The target was a molybdopterin oxidoreductase from Bacillota, or possibly one domain of that enzyme. The site addressed on it combined a stretch of strand, the flanking loops and one face of a helix.

Target sequence: MKELVCIICPRGCHLKISDNMNVSGNFCPRGAKYAIQELTDPKRTLTSTVKIDSKILRVCPVKSLYPIPKNKILEAMKFVNEIHLKAPIKIGEIVLKDLAGTGVPLVTTREIKE

Starting sequence of the 65-residue minibinder: SEEDLENLNWGVIDDNEYVIAMYNGEPHQVPRSQIKGLTPEEIHEALTDEELRRRLLRAILKIIQ

Folding the sequences together gives this model.
């Protein structure tokens, strides 16, 4: 069972959410919706590659620095697919500051010197 | 074709149900079960191993064409 405080209105309802996603403690329907949205927004780390101009590799591996919302993964891949880097590249270099509007940077996971 | 291979990209996430393939600017969710000839470990290694990358991309291309 999960517990959280509703922030939708000044009442501050103390919400309880069962393992099968039944919400109690809410005064209005928006409190139940808020609880469900907070618990059903799973996050995942995206790991992929981007194109690179280099002598040794055609792609550079990258990842989201932190997990991003799972429902943003396909959109994130569209942004990743448009990136083209040029060697040299250091490990951990920020490629995008804000992947798919998530506030999470996309970073390199390998150094490519040439 | 080898040109199609150069225009194909992929990504993975923590839950391992599918690989996300980018082909002709569009995302495709490719179920891991349809990718033959590579283990889950080899798919992960394809991020850093060029031979495995090419093998993975060829397998994906056959599925989405």

All structures and outcomes described here were computed, and none was measured in an experiment.

In the starting model, the binder's first strand hydrogen-bonded along target T47, S48 and T49. Its second and third strands rested against the target helix bearing I73, L74, M77 and K78, while its acidic E6 and D15 reached basic residues on the target. Each variant was compared with the parent sequence, meaning the best design up to that point.

Due to E6D, the predicted interaction was reinforced. This position, in the binder's first helix, formed a salt bridge with target R58 both before and after the mutation. Aspartate is shorter by one methylene and may have held that bridge with less flexibility. Elsewhere, binder D14 came to rest against target T45, and binder E26 paired with target K78. The variant became the parent sequence.

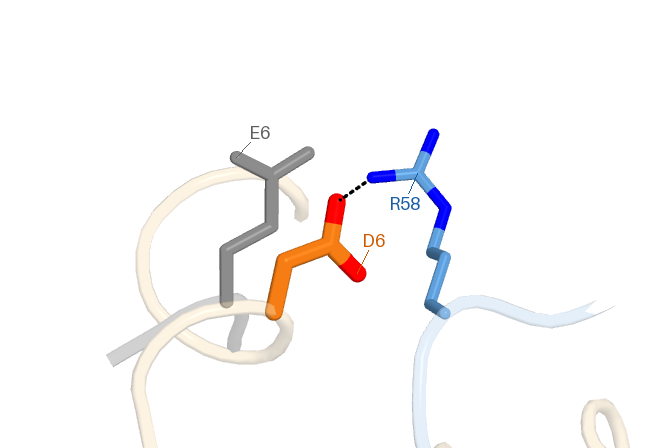
E6D beside target R58, with the old side chain in gray, the new one in orange and target residues in blue. In every panel, a dashed line is a polar contact in that particular model; the text counts only contacts that most of the models share.

What N7E did, basically, was leave predicted binding as it was. The asparagine in the first helix had only grazed target K51, whereas glutamate formed a salt bridge with it. However, the new D14 and E26 contacts on the binder disappeared, possibly cancelling any benefit. Exposed charge pairs also compete with water and often add little. The mutation was not kept.

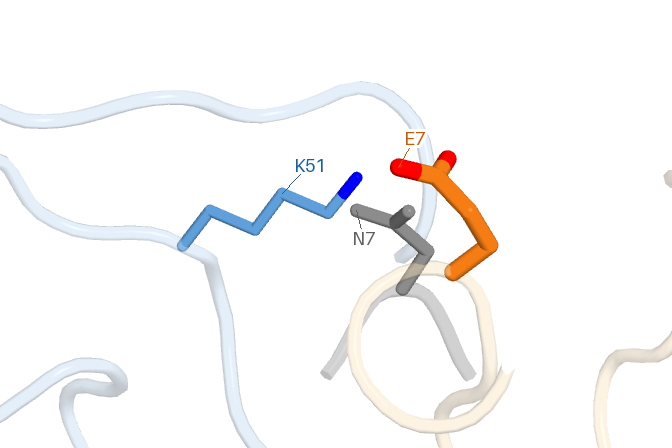
N7E and target K51.

For V12I with D14Q, the computed call was worse. Binder position 12 kept its backbone hydrogen bond to target T47. In the following loop, Q14 still touched target R44 and bonded to the T45 backbone, but no longer packed against T45. Losing a negative charge beside an arginine may have hurt, although the larger isoleucine could also have been responsible. Neither mutation was retained.

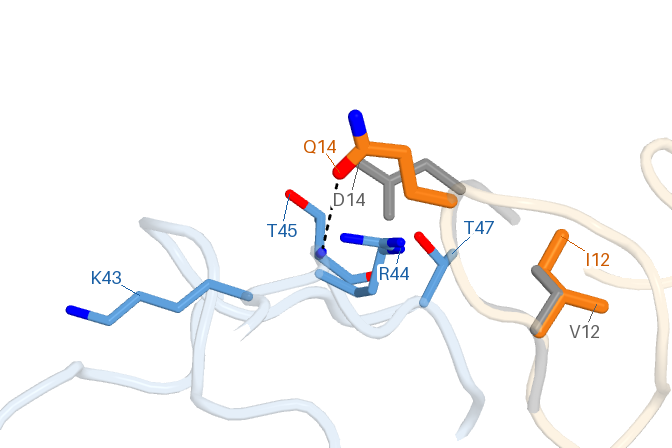
V12I and D14Q with target K43, R44, T45 and T47.

Due to W10Y and E17D together, the modelled interaction was strengthened. In the first strand, tyrosine preserved the backbone hydrogen bond that tryptophan had made to target S48. Loop position 17 had no lasting target contact with either acid. Binder L47 and R53 both gained contacts with target T49, suggesting a small adjustment in fit, but the local contacts did not reveal which mutation helped. Both entered the parent sequence.

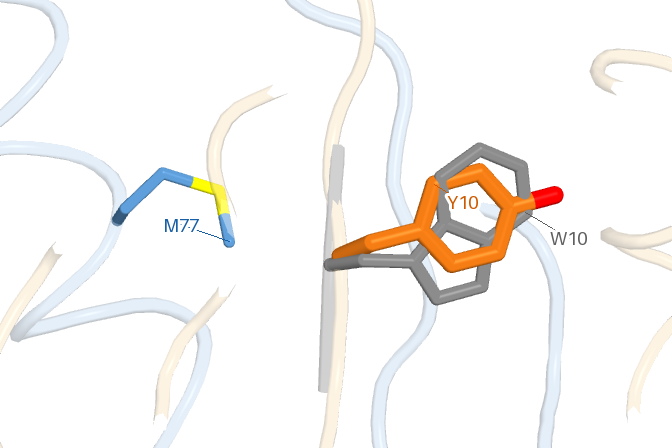
W10Y near target M77.

What I13M and L47Y did was reduce predicted binding sharply. In the binder's loop, methionine kept isoleucine's contacts with target R44 and I73 but lost L46. In the second helix, tyrosine still covered target T47 through T49 and added a hydrogen bond to the T47 backbone. Yet binder V12, I20 and P27 each lost packing, so the new shapes may have unsettled the wider interface. The pair was discarded.

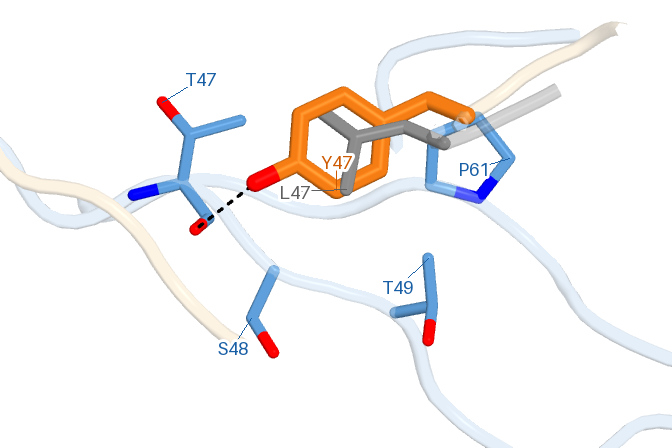
L47Y with target T47, S48, T49 and P61.

For D6H, the predicted call was no difference. Histidine, which is mostly uncharged at neutral pH, gave up the salt bridge and only brushed target R58. That bridge therefore seemed dispensable in this parent sequence, and the earlier gain from aspartate may have had another source. D6 stayed.

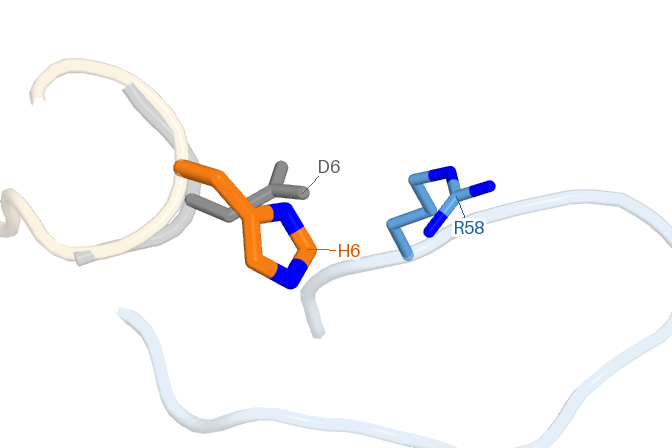
D6H and target R58.

Due to Q29I and T48Y, the predicted interaction was reinforced. In the third strand, isoleucine packed against target L74, which glutamine had hardly reached. In the second helix, threonine had touched only target P61. Tyrosine kept that contact, lay against target R110, hydrogen-bonded to T109 and made a backbone hydrogen bond to R110. A nonpolar side chain suits a leucine neighbor, and an aromatic ring can cover proline and arginine, so either mutation could have contributed. Both were carried forward.

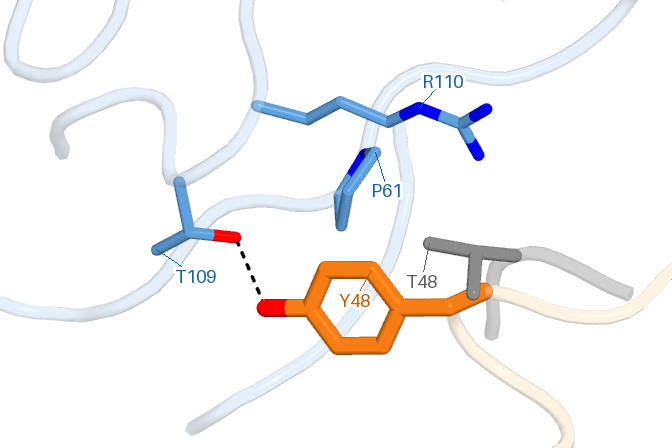
T48Y with target P61, T109 and R110.

The basic effect of D6E with D15Y was to reduce modelled binding. E6 lost aspartate's salt bridge to target R58 and its backbone hydrogen bond to K51. In the binder's loop, Y15 exchanged salt bridges with target R44 and K70 for contacts with target I7, C9 and P10, while binder I13, D14 and P27 each lost some earlier packing. The new surface apparently did not repay those losses, and the parent sequence stood.

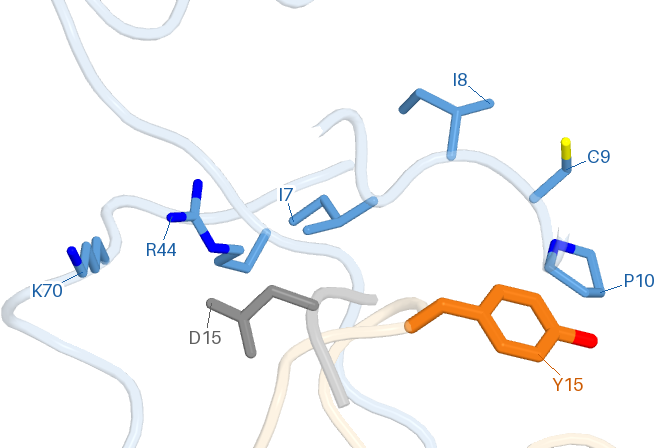
D15Y with target I7, C9, P10, R44 and K70.

For R53E, the computed call was far worse. From the binder's third helix, arginine had hydrogen-bonded to target T49 and packed against V59. Glutamate did neither and paired with target R58, which lost its bridge to binder D6. The mutation thus seemed to exchange one salt bridge for another while sacrificing arginine's own contacts. R53 was kept.

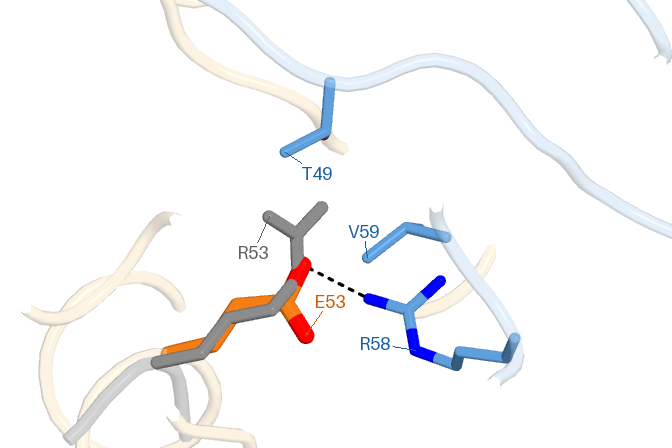
R53E with target T49, R58 and V59.

Due to M22N and L47S, the predicted interaction was severely undermined. In the second strand, methionine had spanned target M77, K78 and N81, whereas asparagine reached only N81, albeit with a hydrogen bond. Serine scarcely touched the target strand that leucine had covered, and binder R53 lost its bond to T49. Both mutations removed nonpolar bulk, so the cost could not be assigned to just one. Neither was adopted.

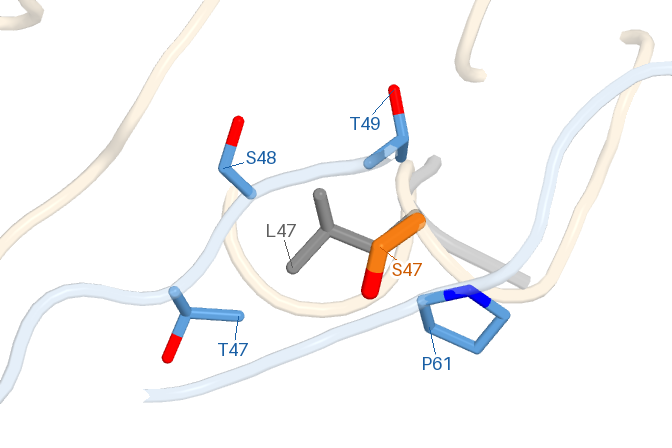
L47S with target T47, S48, T49 and P61.

What L47H and Y48D did together was weaken predicted binding. Histidine packed against target T47 and P61 but left S48 and T49. Aspartate replaced tyrosine's packing and hydrogen bonds with a salt bridge to target R110. The binder's R53 again lost its bond to T49. Matching charges appeared to be a poor substitute for the second helix's broader coverage, and the variant was dropped.

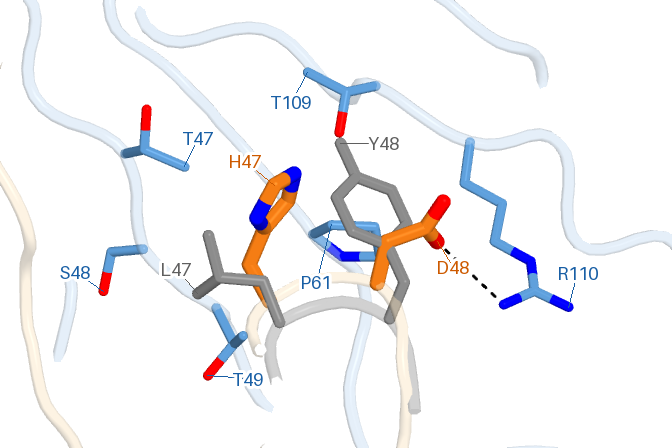
L47H and Y48D with target T47, S48, T49, P61, T109 and R110.

For I13D with H44R, the predicted call was no difference. Aspartate stayed against target R44 but lost isoleucine's contacts with L46 and I73. The binder's new arginine, in the second helix, just grazed target T47, where histidine had made no steady contact. Either the I13 packing mattered little, or the added charges made up for it. The parent sequence was unchanged.

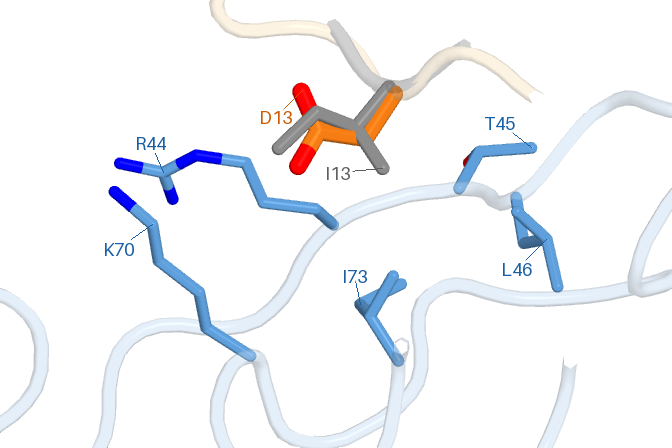
I13D with target R44, T45, L46, K70 and I73.

Due to R53Q, the modelled interaction was undermined. Glutamine made only glancing contact with target T49 and V59, and binder Y48 lost its backbone hydrogen bond to R110. Since a neutral replacement also cost predicted binding, charge reversal probably did not fully explain R53E. Arginine's reach and hydrogen-bonding group seemed to matter, and it stayed.

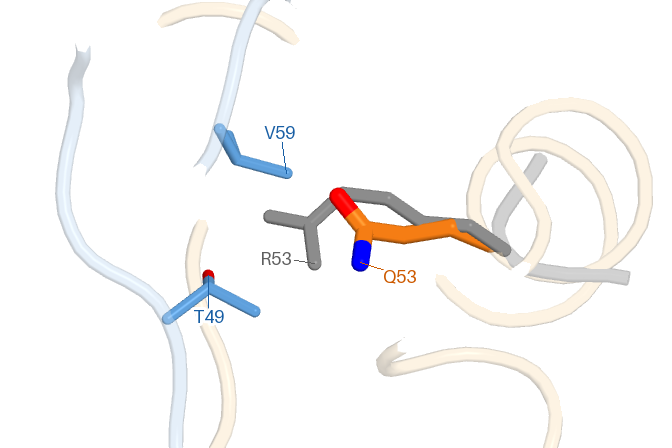
R53Q with target T49 and V59.

What D6E and H44Q did, basically, was leave predicted binding where it stood. E6 kept the bridge to target R58 but not the backbone bond to K51, and binder Q44, like histidine, made no lasting target contact. Aspartate's early advantage was not evident here. The result also pointed toward D15Y as the likelier liability in the earlier D6E pairing. Neither mutation was taken up.

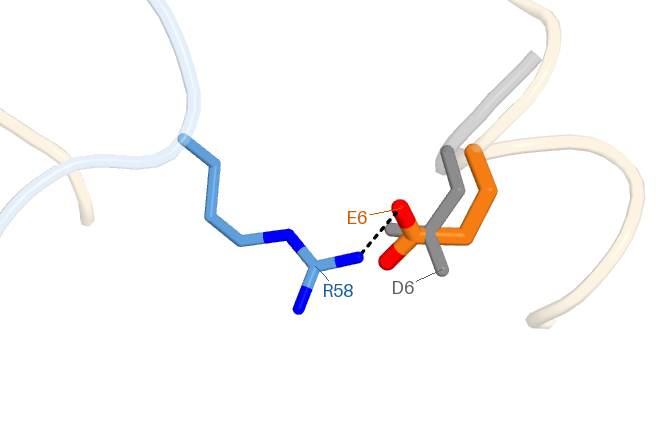
D6E and target R58.

For N9L with L47M, the computed call was worse. In the first strand, asparagine had hydrogen-bonded to both the backbone and the side chain of target T49. Leucine cannot make such side-chain bonds and instead packed against target T49, V50, K51 and N81. Methionine preserved the packing of binder position 47, but R53 lost its bond to T49. Disruption of this polar network was a plausible cause, despite new backbone bonds from binder Y10 to T49. The pair was set aside.

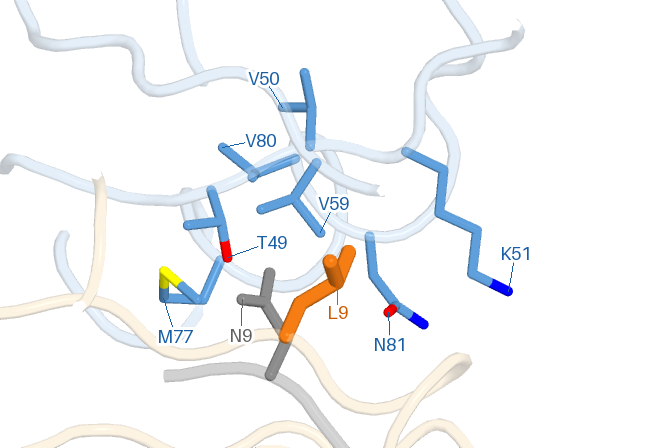
N9L with target T49, V50, K51, M77 and N81.

Due to G11K, the predicted interaction was greatly weakened. Glycine in the first strand had lain in light contact with target L46, T47, S48 and M77. Lysine pressed against target L46, I73 and M77, while binder I13 lost L46 and I73, and V12 stopped packing on T47. A long, charged side chain had probably crowded a tight, nonpolar space. Glycine was retained.

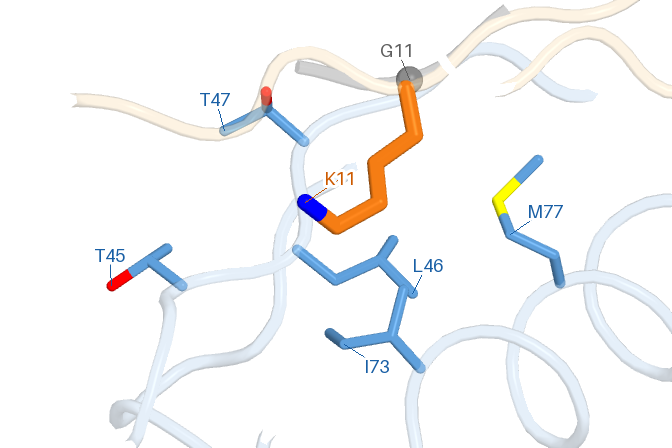
G11K with target L46, T47, I73 and M77, showing the old binder laid onto the new pose.

The net effect of I13G and L47H was to leave modelled binding as it was. Glycine surrendered most of isoleucine's packing. Histidine this time covered target T47 through T49, as leucine had, and hydrogen-bonded to the backbone and side chain of T47. Binder V12 and D14 also gained hydrogen bonds, which may have offset the loss. Position 47 could evidently accommodate a polar ring in this setting, but the parent sequence remained.

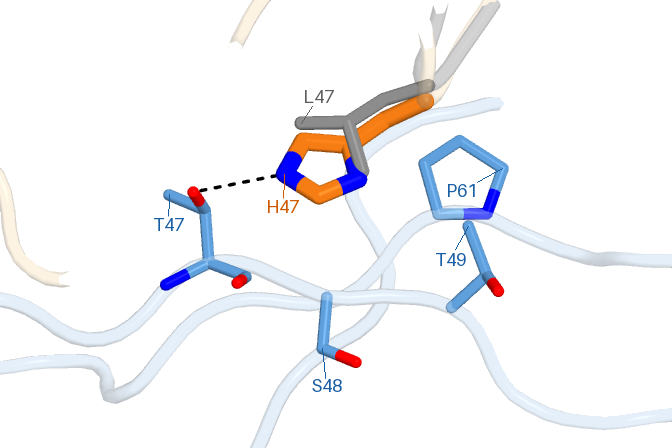
L47H with target T47, S48, T49 and P61.

For I13H with L47S, the predicted call was far worse. Histidine touched target R44 and I73 but not L46, and serine again hardly reached the target strand. Binder V12 and Y48 lost packing, and R53 lost its bond to T49. Serine's presence in both this and an earlier steep decline made it the main suspect, although it was never tested alone. The variant was not kept.

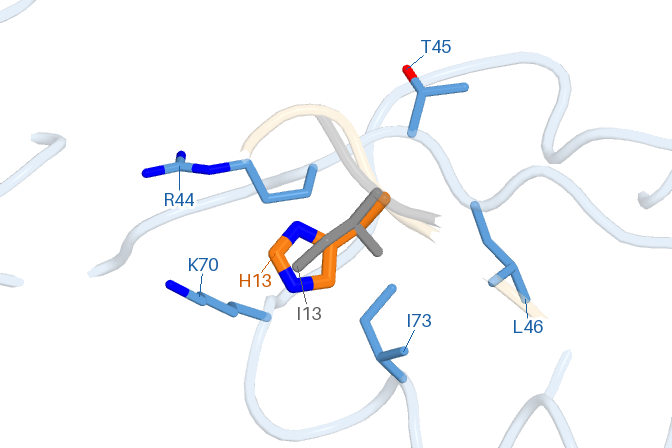
I13H with target R44, T45, L46, K70 and I73.

The best design overall carried E6D, W10Y, E17D, Q29I and T48Y. It was predicted to bind far better than the starting design, and its interface was modelled with confidence.

Final sequence: SEEDLDNLNYGVIDDNDYVIAMYNGEPHIVPRSQIKGLTPEEIHEALYDEELRRRLLRAILKIIQ

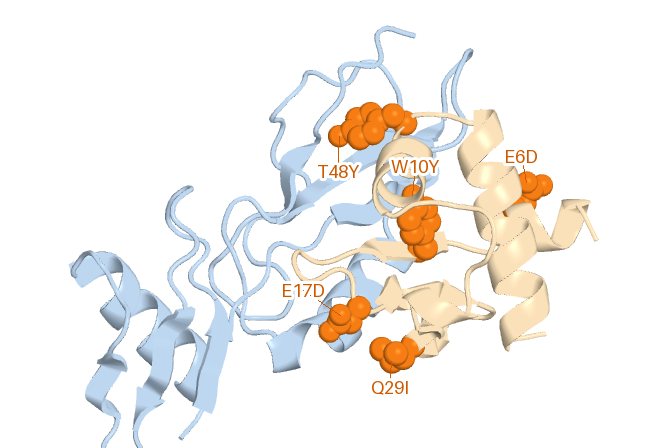
The final complex, with the target in pale blue, the binder in pale orange and side chains that differ from the start as orange spheres.

The predictions favored a binder strand lying close along target T47 through T49, with a hydrogen-bonding asparagine at binder position 9, glycine at 11 and backbone bonds from Y10 and V12. Beside it, they favored arginine at 53 to reach target T49 and V59, and a side chain at 47 large enough to cover the target strand, such as leucine. The preferred design placed tyrosine at 48 against target P61, T109 and R110, nonpolar I20, M22, P27 and I29 against the target helix, and acidic D14 and D15 near target R44. Much of this support came from paired mutations, and I20 and P27 were never varied. Binder positions 6, 7 and 44 appeared more tolerant, as did 13 in some combinations.

The clearest changes to avoid, according to the predictions, were lysine at 11 and glutamate or glutamine at 53, followed by serine at 47. A new salt bridge or hydrogen bond generally brought no predicted gain when it came at the expense of existing packing.